# Nanobody variants against a bacterial HPt domain

A glutamate projects from a helix of the target, an HPt domain-containing protein from Betaproteobacteria, placing a negative charge beside a strip of hydrophobic side chains. The starting nanobody meets it with CDR1 and CDR2 and lays CDR3 along the strip.

Target sequence: MNLSHLSAEIDLETTLDRLCGDSALLLEILDLFLDEFAKEQANLLSRVHTGDYTGLASKAHYFKGVAQNLGLERFLPKVQHLEQAAKEGDASGCIQALDSLREIARHILALRKSMQAA

Starting nanobody: QVQLVESGGALVQPGGSLRLSCAASGFTLGSFSSRWYRQAPGKEREWVAGINFRNGRISYEDSVEGRFTISRDDARNTVYLQMNSLKPEDTAVYYCAAADVNLRTLPEYYWGQGTQVTVSS

All structures and binding changes here are computed by a predictive model rather than measured. Residues are numbered sequentially along each chain, not by an antibody scheme. Replacements are always in the binder, and each design is built from and compared with the best so far, called the reference.

Design 1. What does D100R+V101I do in CDR3? D100 has no stable target contact, and V101 only grazes target L25, E28 and I29. Result: Predicted affinity rises, and this becomes the reference. I101 packs against all three, while R100 finds no steady partner. Fuller packing may help, but the two replacements are not tested separately.

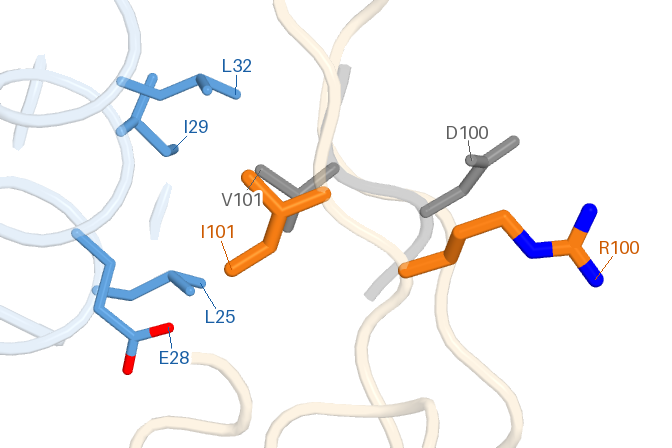
D100R+V101I near target L25, E28, I29 and L32, with old side chains gray, new ones orange and target residues blue. Throughout, dashed lines are the polar contacts of just the one model drawn; the discussion ignores those that don't recur across predictions.

Design 2. How does S34N fare? This CDR1 serine makes no lasting contact with the target. Result: The replacement is predicted to boost binding and is kept. N34 makes no lasting contact either, so the contacts do not explain the gain.

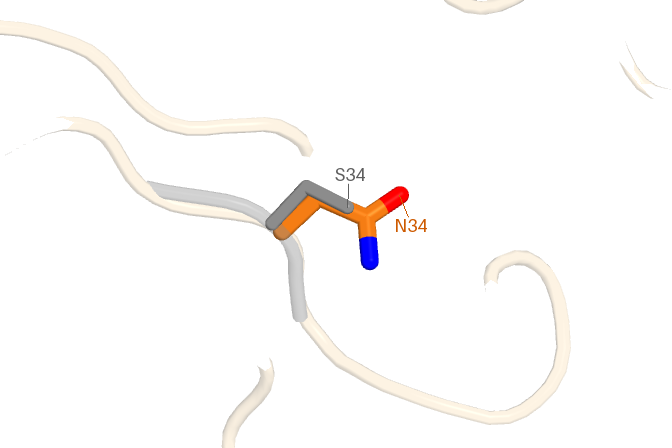
S34N, with no target residue close enough to draw.

Design 3. What follows from L103S+T105H+P107M in CDR3? L103 packs against target I29, L32, F33, E36 and V66, and its backbone hydrogen-bonds to N69. T105 skims target N69, while P107 rests on target L19, L25 and I29. Result: Predicted affinity falls. H105 reaches target Y62, but M107 misses target L19 and S103 holds no steady contact. Losing leucine's broad nonpolar surface is a plausible cause.

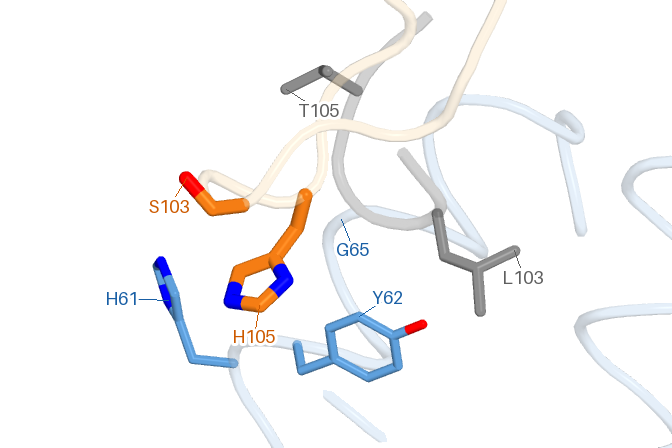
L103S and T105H near target H61, Y62 and G65, with the old binder laid onto the new pose.

Design 4. What about R35W+N52R? R35 in CDR1 forms salt bridges with target D22 and E28 and touches L25, while N52 in CDR2 leans on target E28. Result: The pair is computed to be strongly unfavorable. The model cannot place the binder reliably. Tryptophan cannot form salt bridges, a likely cost, though the long arginine at 52 may contribute.

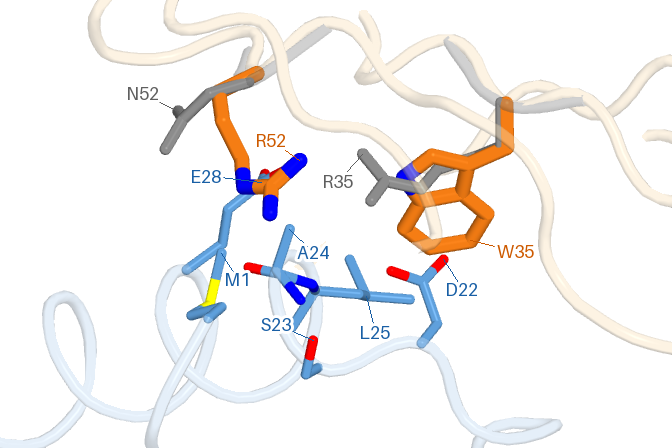
R35W+N52R laid onto the reference pose, near target M1, D22, S23, A24, L25 and E28.

Design 5. What is the effect of S33I+L103I+P107L? S33 in CDR1 hydrogen-bonds to target E28, while L103 and P107 cover the hydrophobic strip. Result: Predicted affinity falls sharply. No dependable binding geometry emerges. Isoleucine lacks serine's hydroxyl, and the reshaped CDR3 side chains may fit poorly despite remaining nonpolar.

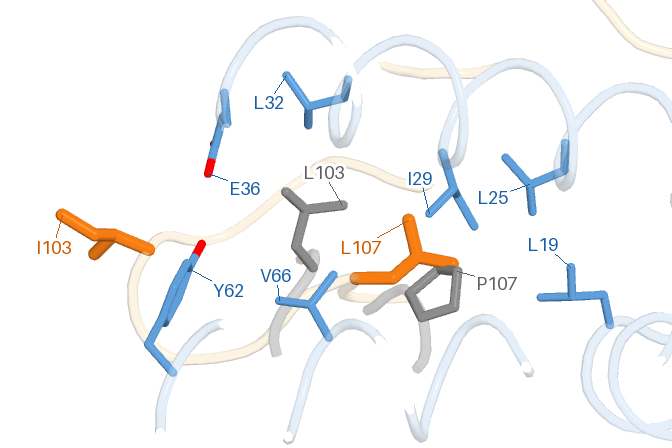
L103I and P107L laid onto the reference pose, near target L19, L25, I29, L32, E36, Y62 and V66.

Design 6. How does F53A+P107A+Y109R compare? F53 in CDR2 brushes target E28. In CDR3, P107 contacts target L19, L25 and I29, and Y109 lies against target L25. Result: Predicted binding is essentially unchanged, so the reference stays. A107 only grazes target L25, but binder L106 takes up target L19 and I29, and R109 hydrogen-bonds to the backbone of target R18 and L19. Gains and losses may cancel.

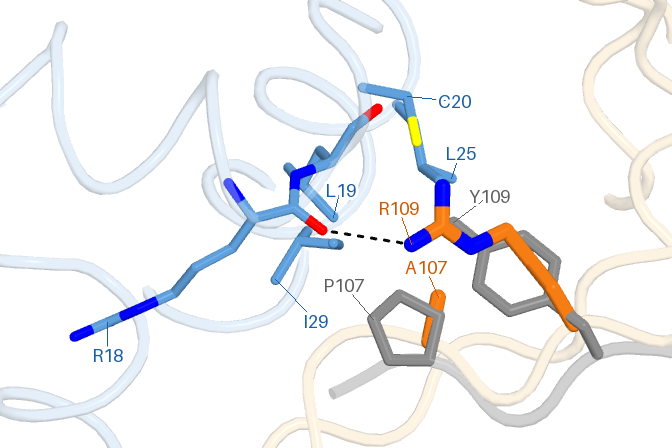
Y109R and P107A near target R18, L19, C20, L25 and I29.

Design 7. What happens with R35S+P107E? R35 pairs with target D22 and E28, and P107 sits on target L19, L25 and I29. Result: The combination is predicted to diminish binding greatly. The binder's placement becomes uncertain. Removing a positive charge and adding a negative one probably suits this acidic, partly greasy surface poorly.

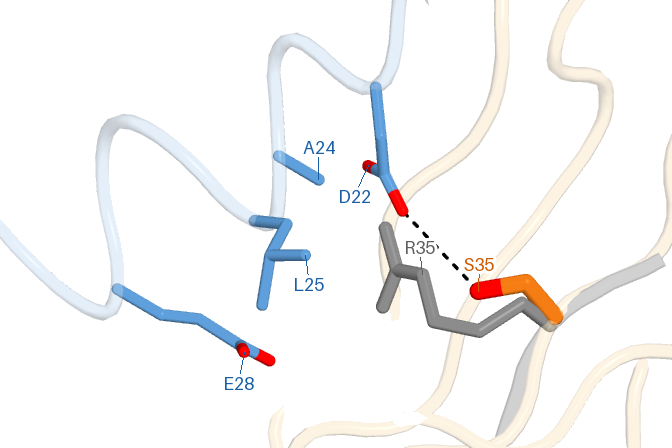
R35S near target D22, A24, L25 and E28.

Design 8. Where does N52H+P107I lead? N52 touches target E28, and P107 spans target L19, L25 and I29. Result: The design is computed to be unfavorable. H52 keeps its contact, but binder I107 and L103 both miss target I29, which binder L106 picks up. Extra bulk at either position could be responsible.

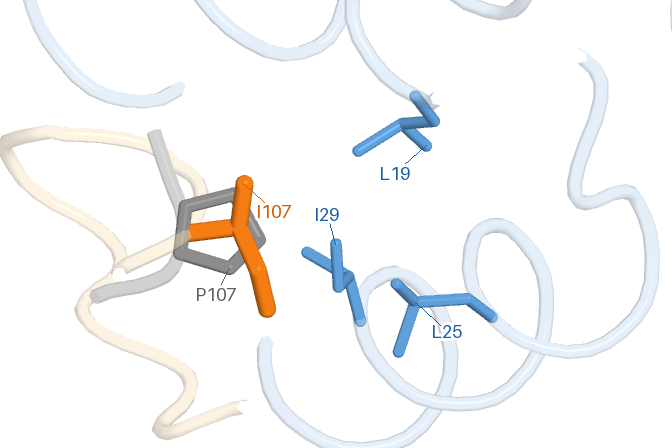
P107I near target L19, L25 and I29.

Design 9. What does S59M change? This CDR2 serine lightly touches target M1 and A24. Result: Predicted affinity falls. Methionine packs against both, but binder framework residue W47 loses its backbone hydrogen bond to target C20, and binder L103 leaves target I29. The longer side chain may gain local contact by nudging the rest of the binder out of place.

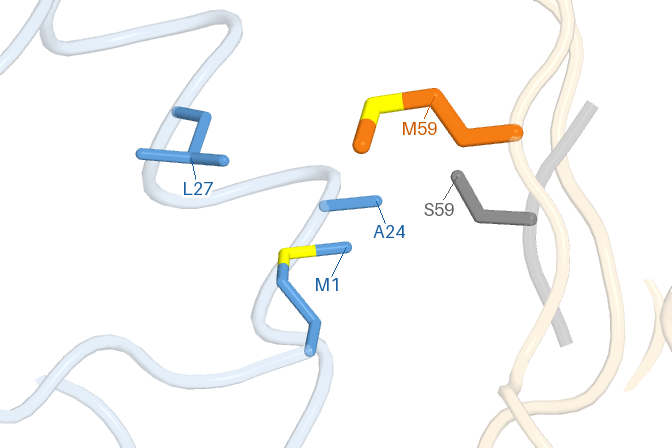
S59M near target M1, A24 and L27.

Design 10. How does N52V perform? The asparagine lies against target E28. Result: This single replacement is predicted to diminish binding severely. Valine still touches that glutamate, while the backbone of binder L103 loses its hydrogen bond to target N69. A branched, nonpolar group may be a poor neighbor for the carboxylate, though the contacts hardly explain so large an effect.

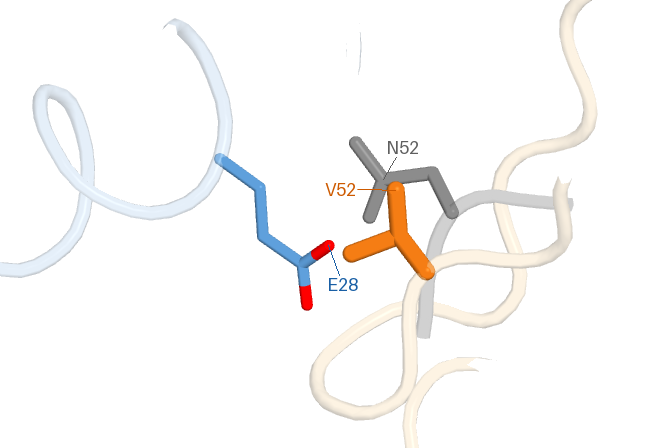
N52V beside target E28.

Design 11. What comes of N52F+F53L? Both residues meet target E28, F53 only faintly. Result: Predicted affinity falls. F52 adds contact with target A24, and the L53 backbone hydrogen-bonds to target E28. However, binder W47 loses its hydrogen bonds to target C20 and D22, and binder Y37 leaves target C20. The CDR2 gains seem to come at the framework's expense.

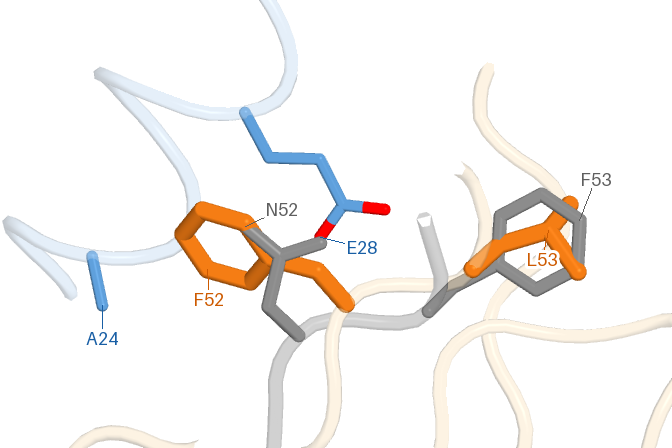
N52F+F53L near target A24 and E28.

Design 12. What does R54K+L103G do? R54 in CDR2 touches target L32, and L103 nestles among target I29, L32, F33, E36 and V66. Result: The pair is computed to be unfavorable. K54 forms a salt bridge with target D35, but G103 merely skims target L32, Y62 and V66. The lost leucine packing probably outweighs the new charge pair.

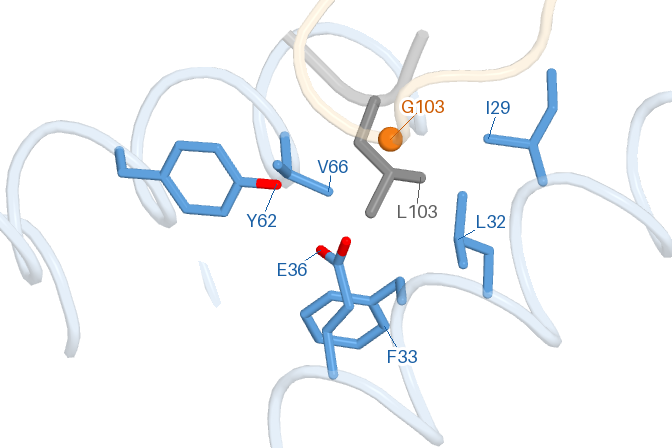
L103G near target I29, L32, F33, E36, Y62 and V66.

Design 13. How about S33H+I101Y? S33 hydrogen-bonds to target E28, and I101 fits against target L25, E28 and I29. Result: Predicted affinity falls steeply. The model finds no convincing arrangement for the complex. Two rings introduced beside the same glutamate may overcrowd the interface.

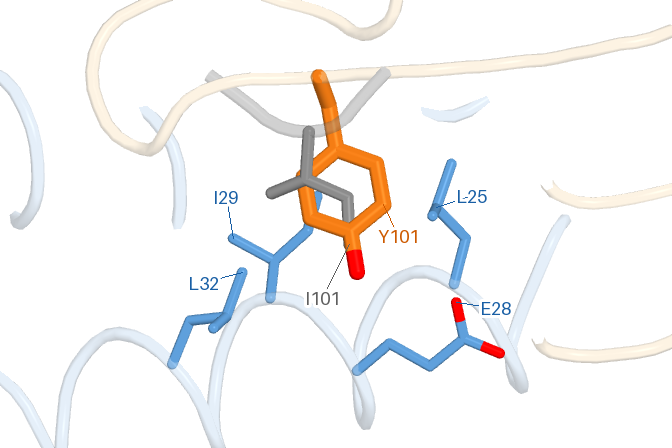
I101Y near target L25, E28, I29 and L32.

Design 14. What is the effect of F53V+P107A? F53 grazes target E28, while P107 covers target L19, L25 and I29. Result: The pair is predicted to boost binding and joins the reference. V53 and A107 make only light contact, but binder L106 gains target L19, I29 and N69. Alanine may let that leucine settle in. Similar shifts in designs 6 and 8 bring no net gain, however, so V53 may matter too.

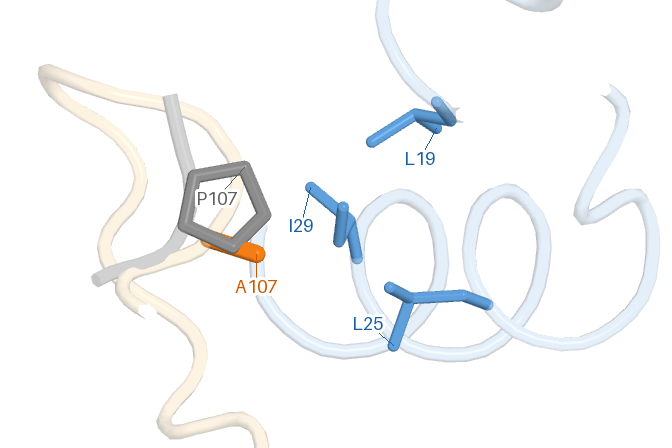
P107A near target L19, L25 and I29.

Design 15. What happens with V53E+S59G? V53 just reaches target E28, and S59 just reaches target M1 and A24. Result: Predicted affinity holds about level, and the reference stays. The backbones of binder E53 and R54 hydrogen-bond to target E28, but E53 brings a like charge close, and binder R35 loses its salt bridge to that glutamate. These effects plausibly offset each other.

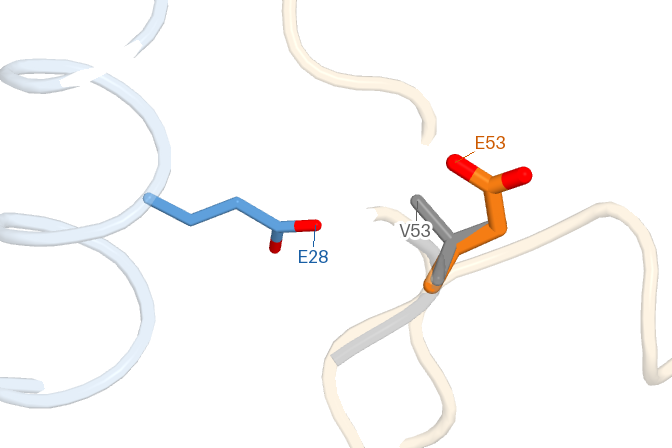
V53E beside target E28.

Design 16. How does S33Y+A107E fare? S33 hydrogen-bonds to target E28, and A107 brushes target L25. Result: The design is computed to be highly unfavorable. Y33 presses on target L25 and E28 without the hydrogen bond, E107 hardly reaches target L19, and binder Y109 loses target L25. Both crowding at 33 and charge beside the hydrophobic strip are possible causes.

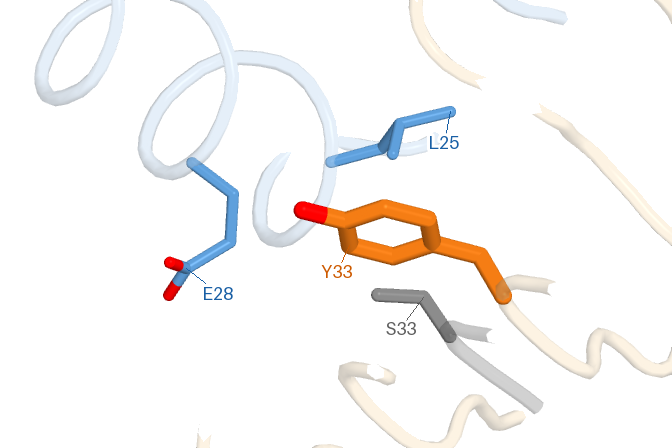
S33Y near target L25 and E28.

Design 17. What follows from N52D+I58L+I101V? N52 touches target E28, I58 in CDR2 has no steady partner, and I101 now contacts target L25, E28, I29 and L32. Result: Predicted affinity rises, and all three replacements carry forward. V101 gives up only target L32, and L58 still has no partner. D52 stays against target E28 despite their like charges, while binder R54 gains packing there and a salt bridge to target D31. The aspartate may help orient that arginine.

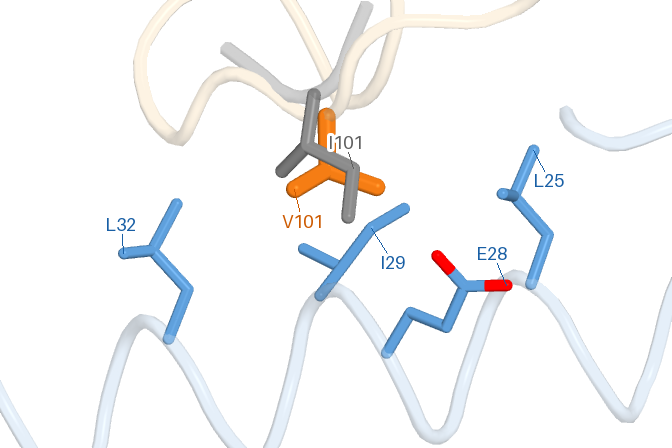
I101V near target L25, E28, I29 and L32.

Design 18. What does D52N+Y109L change? D52 sits against target E28, and Y109 against target L25. Result: The pair is predicted to diminish binding. N52 keeps its contact without the charge repulsion, but binder R54 loses target E28 and D31, and L109 scarcely reaches target L25. This fits the idea that D52 positions R54, although losing the tyrosine ring could also explain the drop.

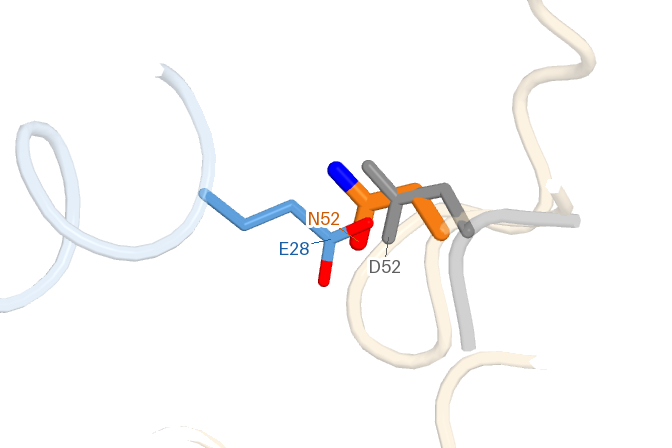
D52N beside target E28.

The best overall is design 17, with a confidently modelled interface and predicted binding far above that of the start. It carries S34N+N52D+F53V+I58L+D100R+P107A, with position 101 back at valine.

Final nanobody: QVQLVESGGALVQPGGSLRLSCAASGFTLGSFSNRWYRQAPGKEREWVAGIDVRNGRLSYEDSVEGRFTISRDDARNTVYLQMNSLKPEDTAVYYCAAARVNLRTLAEYYWGQGTQVTVSS

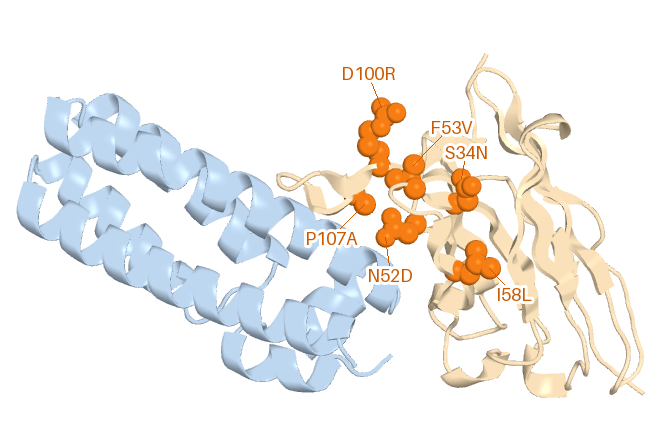
The final complex, with the target pale blue, the binder pale orange and side chains that differ from the start as orange spheres.

For the target's acidic pair, D22 and E28, the predictions favor an arginine at binder position 35 that bridges both, and a small hydrogen-bonding serine at 33. Framework residues Y37 and W47 hold the neighboring target loop from C20 to D22. Binder position 52 does best with a compact polar side chain, and aspartate there accompanies a salt bridge from binder R54 to target D31.

Along the hydrophobic strip, the predictions favor nonpolar CDR3 side chains: valine or isoleucine at 101, leucine at 103 against target L32, F33 and V66, and leucine at 106 against target L19 and I29. Alanine or proline suits 107, and the tyrosine ring at 109 covers target L25.

They disfavor bulk at 33, nonpolar or large residues at 52, large or acidic residues at 107, and the loss of binder R35 or L103, although most of this evidence comes from combined replacements. New CDR2 contacts also appear to be a poor trade when they cost the framework its hydrogen bonds to the target loop.